An aspartate in a short loop stands out at this site on the regulatory protein MarR from Gemmatirosa kalamazoonensis: in the starting model, an arginine, a lysine and a tyrosine of the binder all converge on it. The binder is a 74-residue minibinder with three helices. All structures and binding changes here are computed predictions, not laboratory measurements.

Target sequence: MRDPSGRPRGRAAASAATLDALRRIVRALRLANSGVEKSTGLSAAQLFVLEQVAAAPGASLSELAQRTLTDRTSVAAVVDRLASRGLVERRRSDVDRRRVEILPTESGRGTLEHAPHPPTRRVLMALETLDDRQLQRLAVSLTRLVRSMGLSDEPSVMLFEEDGASHDATHADAEGAAD

Starting binder: SDIAVAVVATILAFMIDAIYDEALRNGGFGRRERRRLRRKARRMHRVLDRALRDPSGATPRSLFRRLRRIARSN

Backbone model:
């Protein structure tokens, strides 16, 4: 597209290319997330945790929480969902009866074999294709864009958020509760 | 190392958000427990947001340590 105003044509082309890339990324993430749920019946969180269970069969809830850097209660809720669907099972350790081991079932392994990568994993895999300089420049540019849109003060609530309890964010944390 | 911190913080934000959102939406928790989980998620977001704004002030190891401490808290 030509720019009759005399502004550099490279700027207009770069803007158009950036918007096109953003639209494609957003669409791909929305379609992949929808496709994962449609083909597997699992949310992104359920698929992440199932992958961790399969990668470390016999891990405890505490160990899974450490691997995901979340708390035991939140991981347990996801494991409960997976167990109710028959994708994982719990077993008490023969060595320490207080230890509950989480194992994938054959159905859980089968689901992983046929599942597309979760949307967040696809983003991570794509970022790994960039060298350090490319990645740094991307991070700086995206951070500046987010700030320019007035989004820097928003929580980092991701694309996977839906209407519900997570929208109950309150002013309590905004009142300066540091850590 | 600034790049490593930014990448790690972004990855952790995605994963942590997915798990906490699932737990809050479908975990069957009462009002008190949901409030506790939201506070933890917000605290983790603040740690990650600070690291993204100033990557030179953090290392991946320090991020893991701070997030793990929050995760283990009541």
């Amino acid at each position: 597209m030509r720019d009759p105003s005399g502004r550099p044509r490279g700027r207009a082309a770069a803007s158009a290319a950036t918007l096109d890339a953003l639209r494609r990324i957003v669409r791909a993430l929305r379609l992949a997330n929808s496709g994962v749920e449609k083909s597997t019946g699992l949310s992104a969180a359920q698929l992440f945790v199932l992958e961790q269970v399969a990668a470390a069969p016999g891990a405890s809830l505490s160990e899974l929480a450490q691997r995901t850097l979340t708390d035991r209660t939140s991981v347990a809720a996801v494991v409960d969902r997976l167990a109710s669907r028959g994708l994982v099972e719990r077993r008490r350790s023969d060595v320490d009866r207080r230890r509950v081991e989480i194992l994938p079932t054959e159905s859980g392994r089968g689901t992983l074999e046929h599942a597309p990568h979760p949307p967040t994993r696809r983003v991570l895999m794509a970022l790994e294709t960039l060298d350090d300089r490319q990645l740094q420049r991307l991070a700086v540019s995206l951070t500046r864009l987010v700030r320019s849109m007035g989004l820097s003060d928003e929580p980092s609530v991701m694309l996977f958020e839906e209407d519900g309890a997570s929208h109950d964010a309150t002013h309590a944390d905004a009142e300066g509760a540091a850590d | 190392s600034d790049i490593a911190v930014a990448v790690v913080a972004t990855i952790l934000a995605f994963m942590i958000d997915a798990i906490y959102d699932e737990a809050l939406r479908n975990g069957g928790f009462g009002r008190r427990e949901r409030r506790r989980l939201r506070r933890k998620a917000r605290r983790m977001h603040r740690v990650l947001d600070r690291a993204l704004r100033d990557p030179s002030g953090a290392t991946p190891r320090s991020l893991f340590r701070r997030l793990r401490r929050i995760a283990r808290s009541n």

## Design 1: R36Q/L37R

In the binder's second helix, Arg36 forms a salt bridge with that aspartate, target Asp71, while Leu37 only grazes target Asp71 and Ser74. With R36Q/L37R, predicted affinity decreases relative to the start. The binder can no longer be placed reliably. Losing the charge pair is a plausible cause, although either swap could be responsible, and neither is kept.

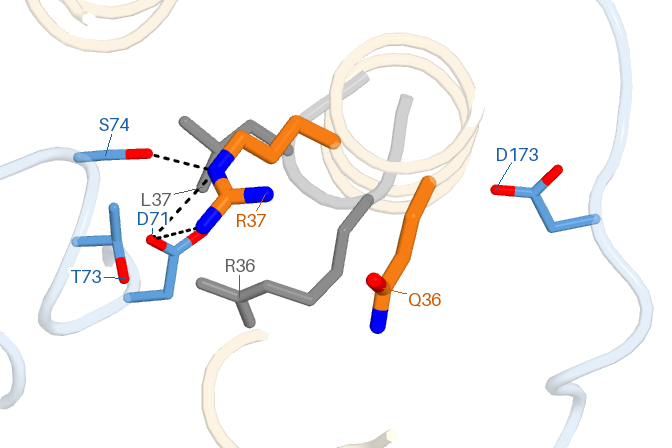
R36Q/L37R near target Asp71, Thr73 and Ser74, with old side chains in gray, new ones in orange and target residues in blue. Each close-up shows one of several predicted models, with close polar atoms joined by dashes; the discussion ignores those that don't recur across predictions.

## Design 2: M15Q

M15Q replaces a methionine in the binder's first helix that has no consistent target contact. Predicted affinity increases greatly, making this the best design so far. Gln15 now rests against target Phe48. An amide may suit a partly exposed position, where it can lie against the aromatic ring and still interact with water.

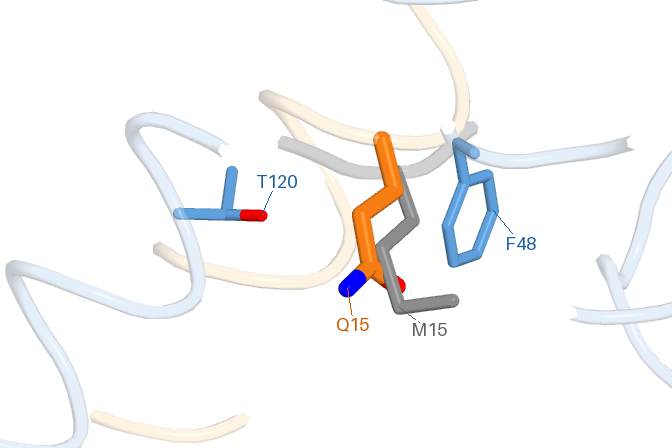
M15Q with target Phe48 and Thr120.

## Design 3: A71E

Binder Ala71, in the third helix, sits against target Thr70. Adding A71E to the best design so far brings a large decrease in predicted affinity. Glu71 still touches Thr70, but the binder shifts, breaking the hydrogen bond from its His45 to target Ser156 and the salt bridge from its Arg53 to target Asp153. The longer side chain probably fits poorly, and target Asp71 may repel its charge. Alanine stays.

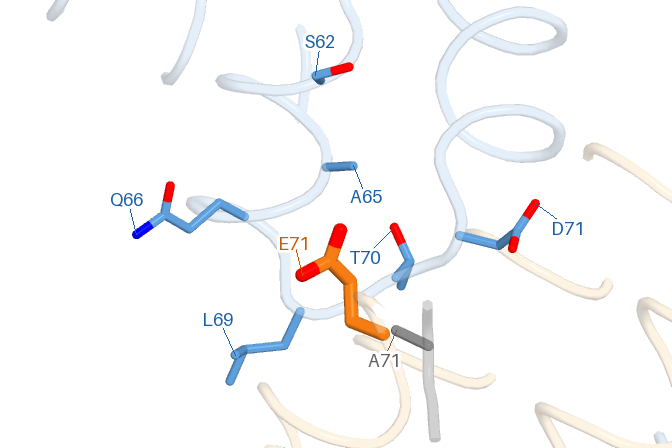
A71E beside target Gln66, Leu69, Thr70 and Asp71.

## Design 4: H45Q/F64E

H45Q/F64E alters binder His45, which hydrogen-bonds to target Ser156 from the second helix, and Phe64, which leans on target Leu69 from the third. Predicted affinity increases, and both swaps are carried forward. Gln45 has no persistent partner, while Glu64 still meets Leu69. The binder repositions, so that its Phe14 leaves target Thr120 for Ala44 and Phe160. This repacking may explain the gain, which cannot be assigned to either swap alone.

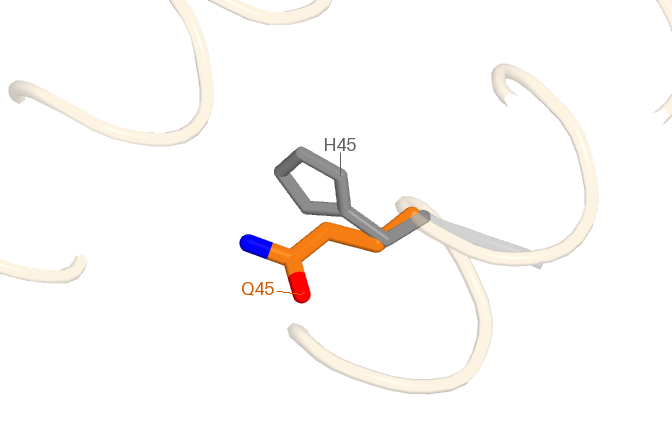
H45Q, with the old binder laid onto the new pose and no target residue close enough to draw.

## Design 5: Y20K/L52E

Binder Tyr20, in the first helix, lies against target Thr70, Asp71 and Ser74 and hydrogen-bonds to the Asp71 backbone. Leu52, in the second helix, makes no regular target contact. Y20K/L52E sharply decreases predicted affinity and is dropped. No dependable binding arrangement emerges. Lysine probably cannot replace the ring's broad packing surface, though a charge at position 52 could also disturb the binder's fold.

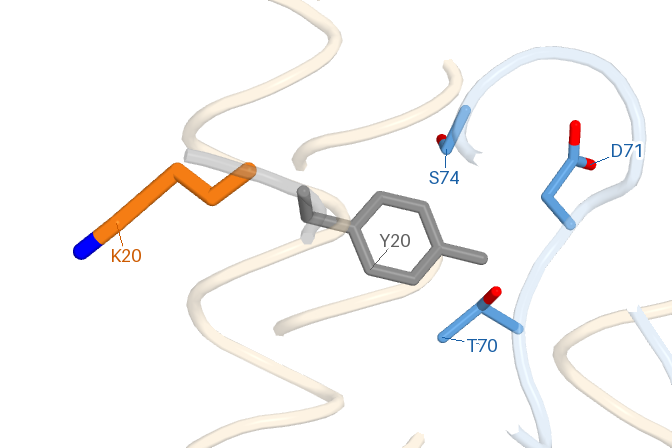
Y20K laid onto the earlier pose, with target Thr70, Asp71 and Ser74.

## Design 6: V7F/Q15F/A18F/R68N

V7F/Q15F/A18F/R68N puts three phenylalanines into the binder's first helix and an asparagine into its third. Beforehand, Val7 has no stable target partner, while Gln15, Ala18 and Arg68 touch target Phe48, Ala45 and Leu69, respectively. Predicted affinity decreases greatly, and the binder's position becomes uncertain. Crowding is a reasonable guess, especially where binder Ala18 faces another alanine, but the effects cannot be separated. All four swaps are discarded.

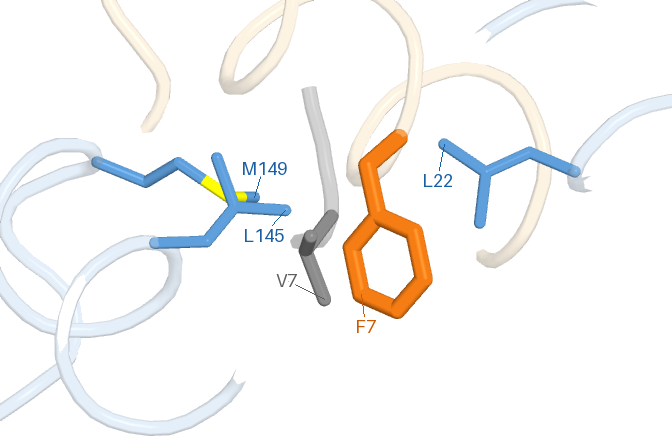
V7F with target Leu22, Leu145 and Met149.

## Design 7: F14V/A71K

F14V/A71K shrinks binder Phe14, which contacts target Ala44 and Phe160, and lengthens binder Ala71, next to target Thr70. The result is a decrease in predicted affinity, so neither swap is retained. In a shifted pose, Val14 meets target Arg30, and Lys71 stretches across target Ala65, Gln66, Leu69 and Thr70. Binder Leu67 gains target Leu69, while binder Leu37 loses target Thr73. The added contacts may fail to make up for the missing aromatic ring.

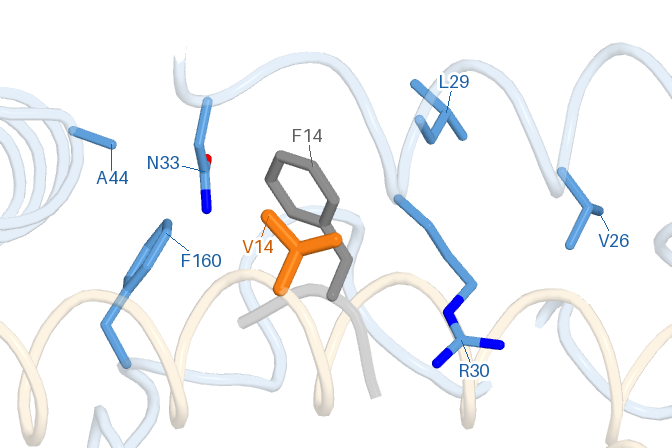
F14V among target Arg30, Asn33, Ala44 and Phe160.

## Design 8: E22D/L37A/E64K/A71D

Binder Glu22, in the first helix, hydrogen-bonds to target Ser43 and Gln46, touches Ala45 and Val78, and forms a salt bridge with Arg81. Binder Leu37, Glu64 and Ala71 contact target Thr73, Leu69 and Thr70, respectively. Under E22D/L37A/E64K/A71D, predicted affinity decreases steeply, with no trustworthy pose, and the set is dropped. Aspartate may be too short to reach Glu22's partners. The acid at position 71 is also suspect, given the effect of A71E alone.

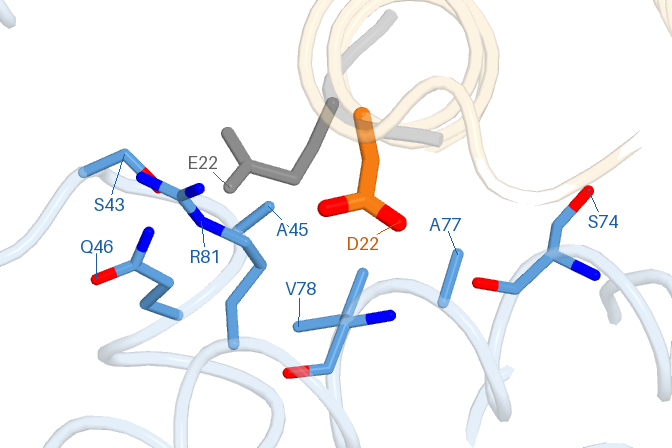
E22D laid onto the earlier pose, with target Ser43, Gln46 and Arg81.

## Design 9: Q15Y/N26A

Q15Y/N26A changes two residues of the binder's first helix: Gln15, against target Phe48, and Asn26, against target Arg81. Predicted affinity decreases, leaving the best design so far in place. Both new residues keep those partners, but the binder moves and its Phe14 loses target Phe160. The bulkier tyrosine may displace the helix, although the loss of Asn26 could also matter.

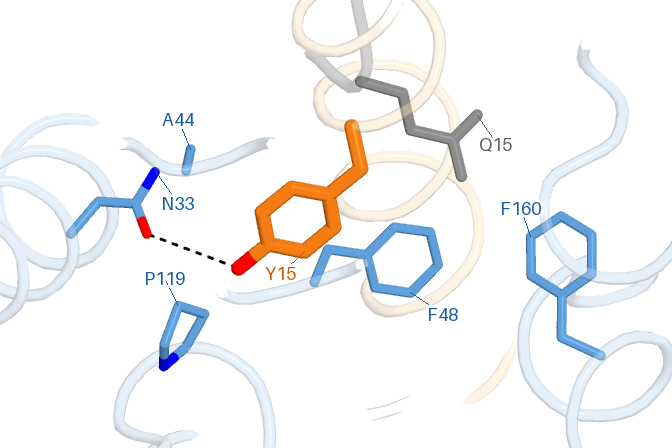
Q15Y with target Ala44, Phe48 and Phe160.

## Design 10: A13G/Q15N/E33R/D54N

Of the binder residues changed in A13G/Q15N/E33R/D54N, Gln15 contacts target Phe48 and second-helix Glu33 contacts target Thr73. First-helix Ala13 and loop residue Asp54 have no lasting target partners. Predicted affinity is essentially unchanged, and the swaps are not adopted. Asn15 keeps Phe48, consistent with an amide suiting this spot, while Arg33 only brushes Thr73. As the pose shifts, binder Leu67 gains target Leu69, and binder Phe14, Asn26 and Leu37 lose target Phe160, Arg81 and Thr73. The contacts do not explain why these losses cost so little.

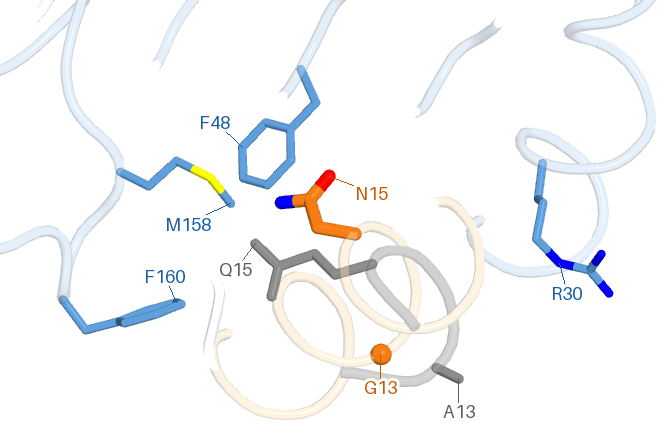
Q15N and A13G with target Arg30, Phe48, Met158 and Phe160.

## Design 11: F14V/K40G/R61K/R72P

Binder Phe14 rests on target Ala44 and Phe160, and second-helix Lys40 forms a salt bridge with target Asp71. In the third helix, Arg61 and Arg72 just reach target Ala178 and Gln66. F14V/K40G/R61K/R72P causes a large decrease in predicted affinity, leaves the complex poorly defined and is set aside. Glycine and proline both tend to destabilize helices, which may compound the loss of the ring and the charge pair.

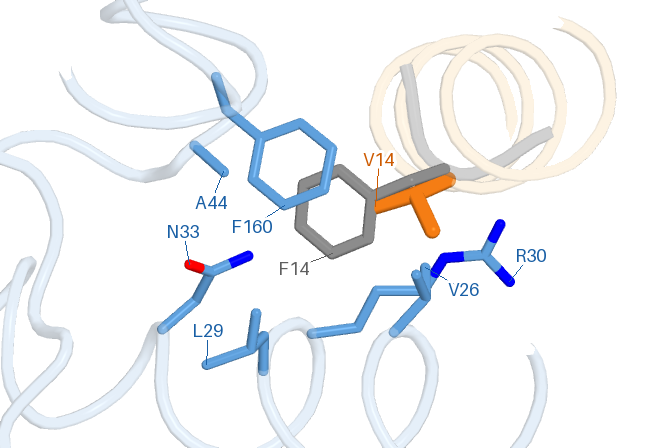
F14V laid onto the earlier pose, with target Leu29, Asn33, Ala44 and Phe160.

## Design 12: I3L/E33D

I3L/E33D swaps binder Ile3, early in the first helix and now without a regular target contact, and binder Glu33, which touches target Thr73. Predicted affinity decreases greatly, and both are rejected. The binder has no reliable placement, and the earlier contacts do not explain so large an effect from such conservative changes.

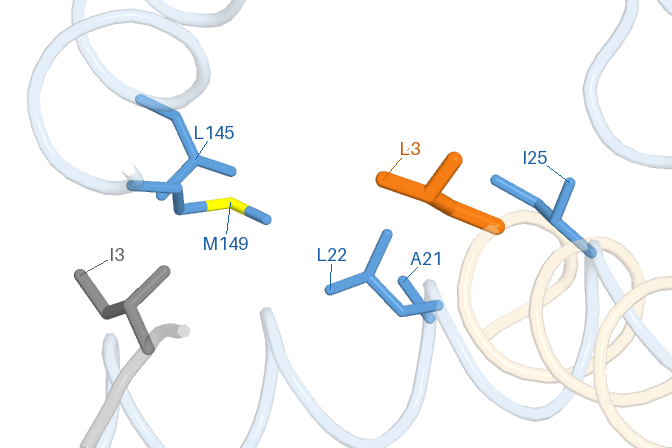
I3L laid onto the earlier pose, with target Leu22, Ile25, Leu145 and Met149.

## Design 13: V8R/T10F/D17S/N26H

V8R/T10F/D17S/N26H lies entirely in the binder's first helix, where Val8, Thr10 and Asp17 lack consistent target contacts and Asn26 touches target Arg81. Predicted affinity increases, and this becomes the best design so far.

Phe10 settles onto target Thr120, Val123 and Leu124. Ser17 hydrogen-bonds to target Asn33 and the backbone of Met158 and Leu159. His26 keeps Arg81, and Arg8 finds no partner. In the shifted pose, binder Ala13 and Ile16 gain target Val157 and Leu159, binder Phe14 trades target Ala44 and Phe160 for Thr120, and binder Lys40 loses its salt bridge. Covering a largely hydrophobic patch and adding hydrogen bonds both plausibly help, though no swap is isolated.

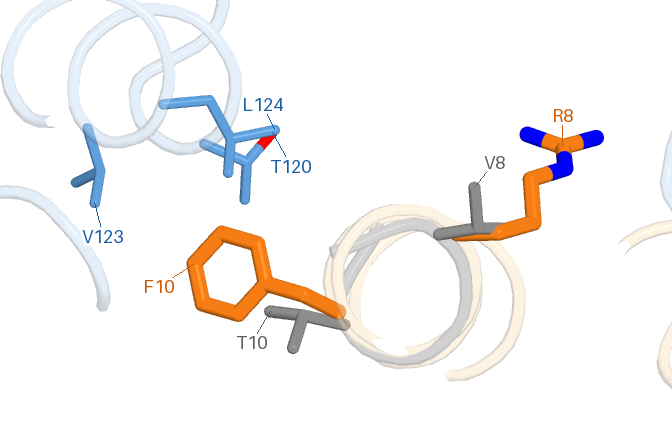
T10F and V8R, with the old binder laid onto the new pose, beside target Thr120, Val123 and Leu124.

## Design 14: H26F

H26F exchanges one ring for another where binder His26 lies against target Arg81. Predicted affinity holds about level, so histidine stays. Phe26 makes the same contact, suggesting that histidine's polar atoms contribute little here.

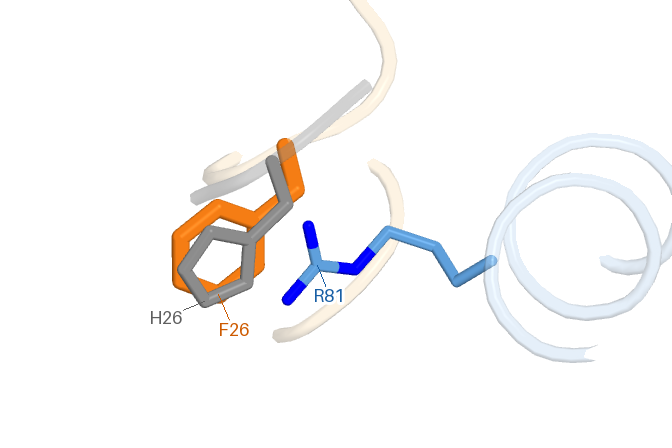
H26F beside target Arg81.

## Design 15: I11Q/S17H

I11Q/S17H replaces binder Ile11, which touches target Leu124 from the first helix, and binder Ser17, with its hydrogen bonds to target Asn33, Met158 and Leu159. Predicted affinity increases, and both swaps are kept. Gln11 still meets Leu124, and His17 lies against Asn33 and Leu159 without serine's hydrogen bonds.

Binder Phe14 gains target Asn33, and binder Tyr20 gains target Phe160 and a hydrogen bond to the Asp71 backbone. Binder Ile16 and Leu48 lose target Leu159, and binder Arg42 loses Phe160. Histidine may fill the space better than serine, but Gln11 could also contribute.

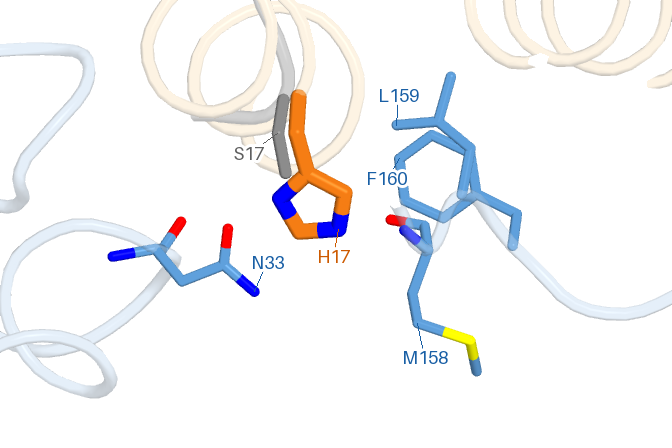
S17H with target Asn33, Met158, Leu159 and Phe160.

## What the target favors

Design 15 is the best overall, with predicted affinity far above the start and a confidently modelled interface. It carries V8R/T10F/I11Q/M15Q/D17H/N26H/H45Q/F64E.

Final binder: SDIAVAVRAFQLAFQIHAIYDEALRHGGFGRRERRRLRRKARRMQRVLDRALRDPSGATPRSLERRLRRIARSN

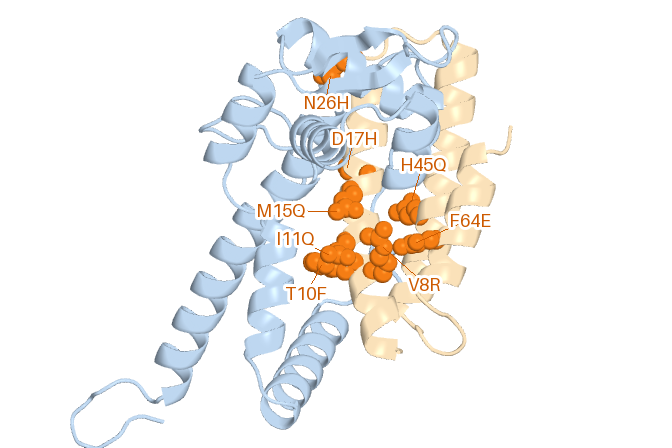
The whole final complex, with the target pale blue, the binder pale orange and side chains that differ from the start as orange spheres.

The predictions favor an interface carried by the binder's first helix, with rings at selected positions. Phe10 covers target Thr120, Val123 and Leu124, and Phe14 meets target Leu29, Ala32, Asn33 and Thr120. His17 contacts target Asn33 and Leu159, while Tyr20 spans the target's Asp71 loop and Phe160. On the same helix, the preferred designs have an amide at position 15 against target Phe48, a small Ala18, a hydrophobic Ile19 (never varied) and a glutamate at 22 that reaches target Ser43, Gln46 and Arg81. Position 26 accepts histidine or phenylalanine.

The other helices add support. Binder Gln45, Asp49 and Arg53 hydrogen-bond to the target backbone between Glu154 and Val157, binder Arg38 pairs with target Asp163, and a small Ala71 fits beside target Thr70.

The clearest thing to avoid is glutamate at binder position 71. On evidence from combined swaps only, the predictions also disfavor other charged residues there, aromatics at 15 or 18, removing the rings at 14 or 20, shortening Glu22, and putting glycine at 40 or proline at 72.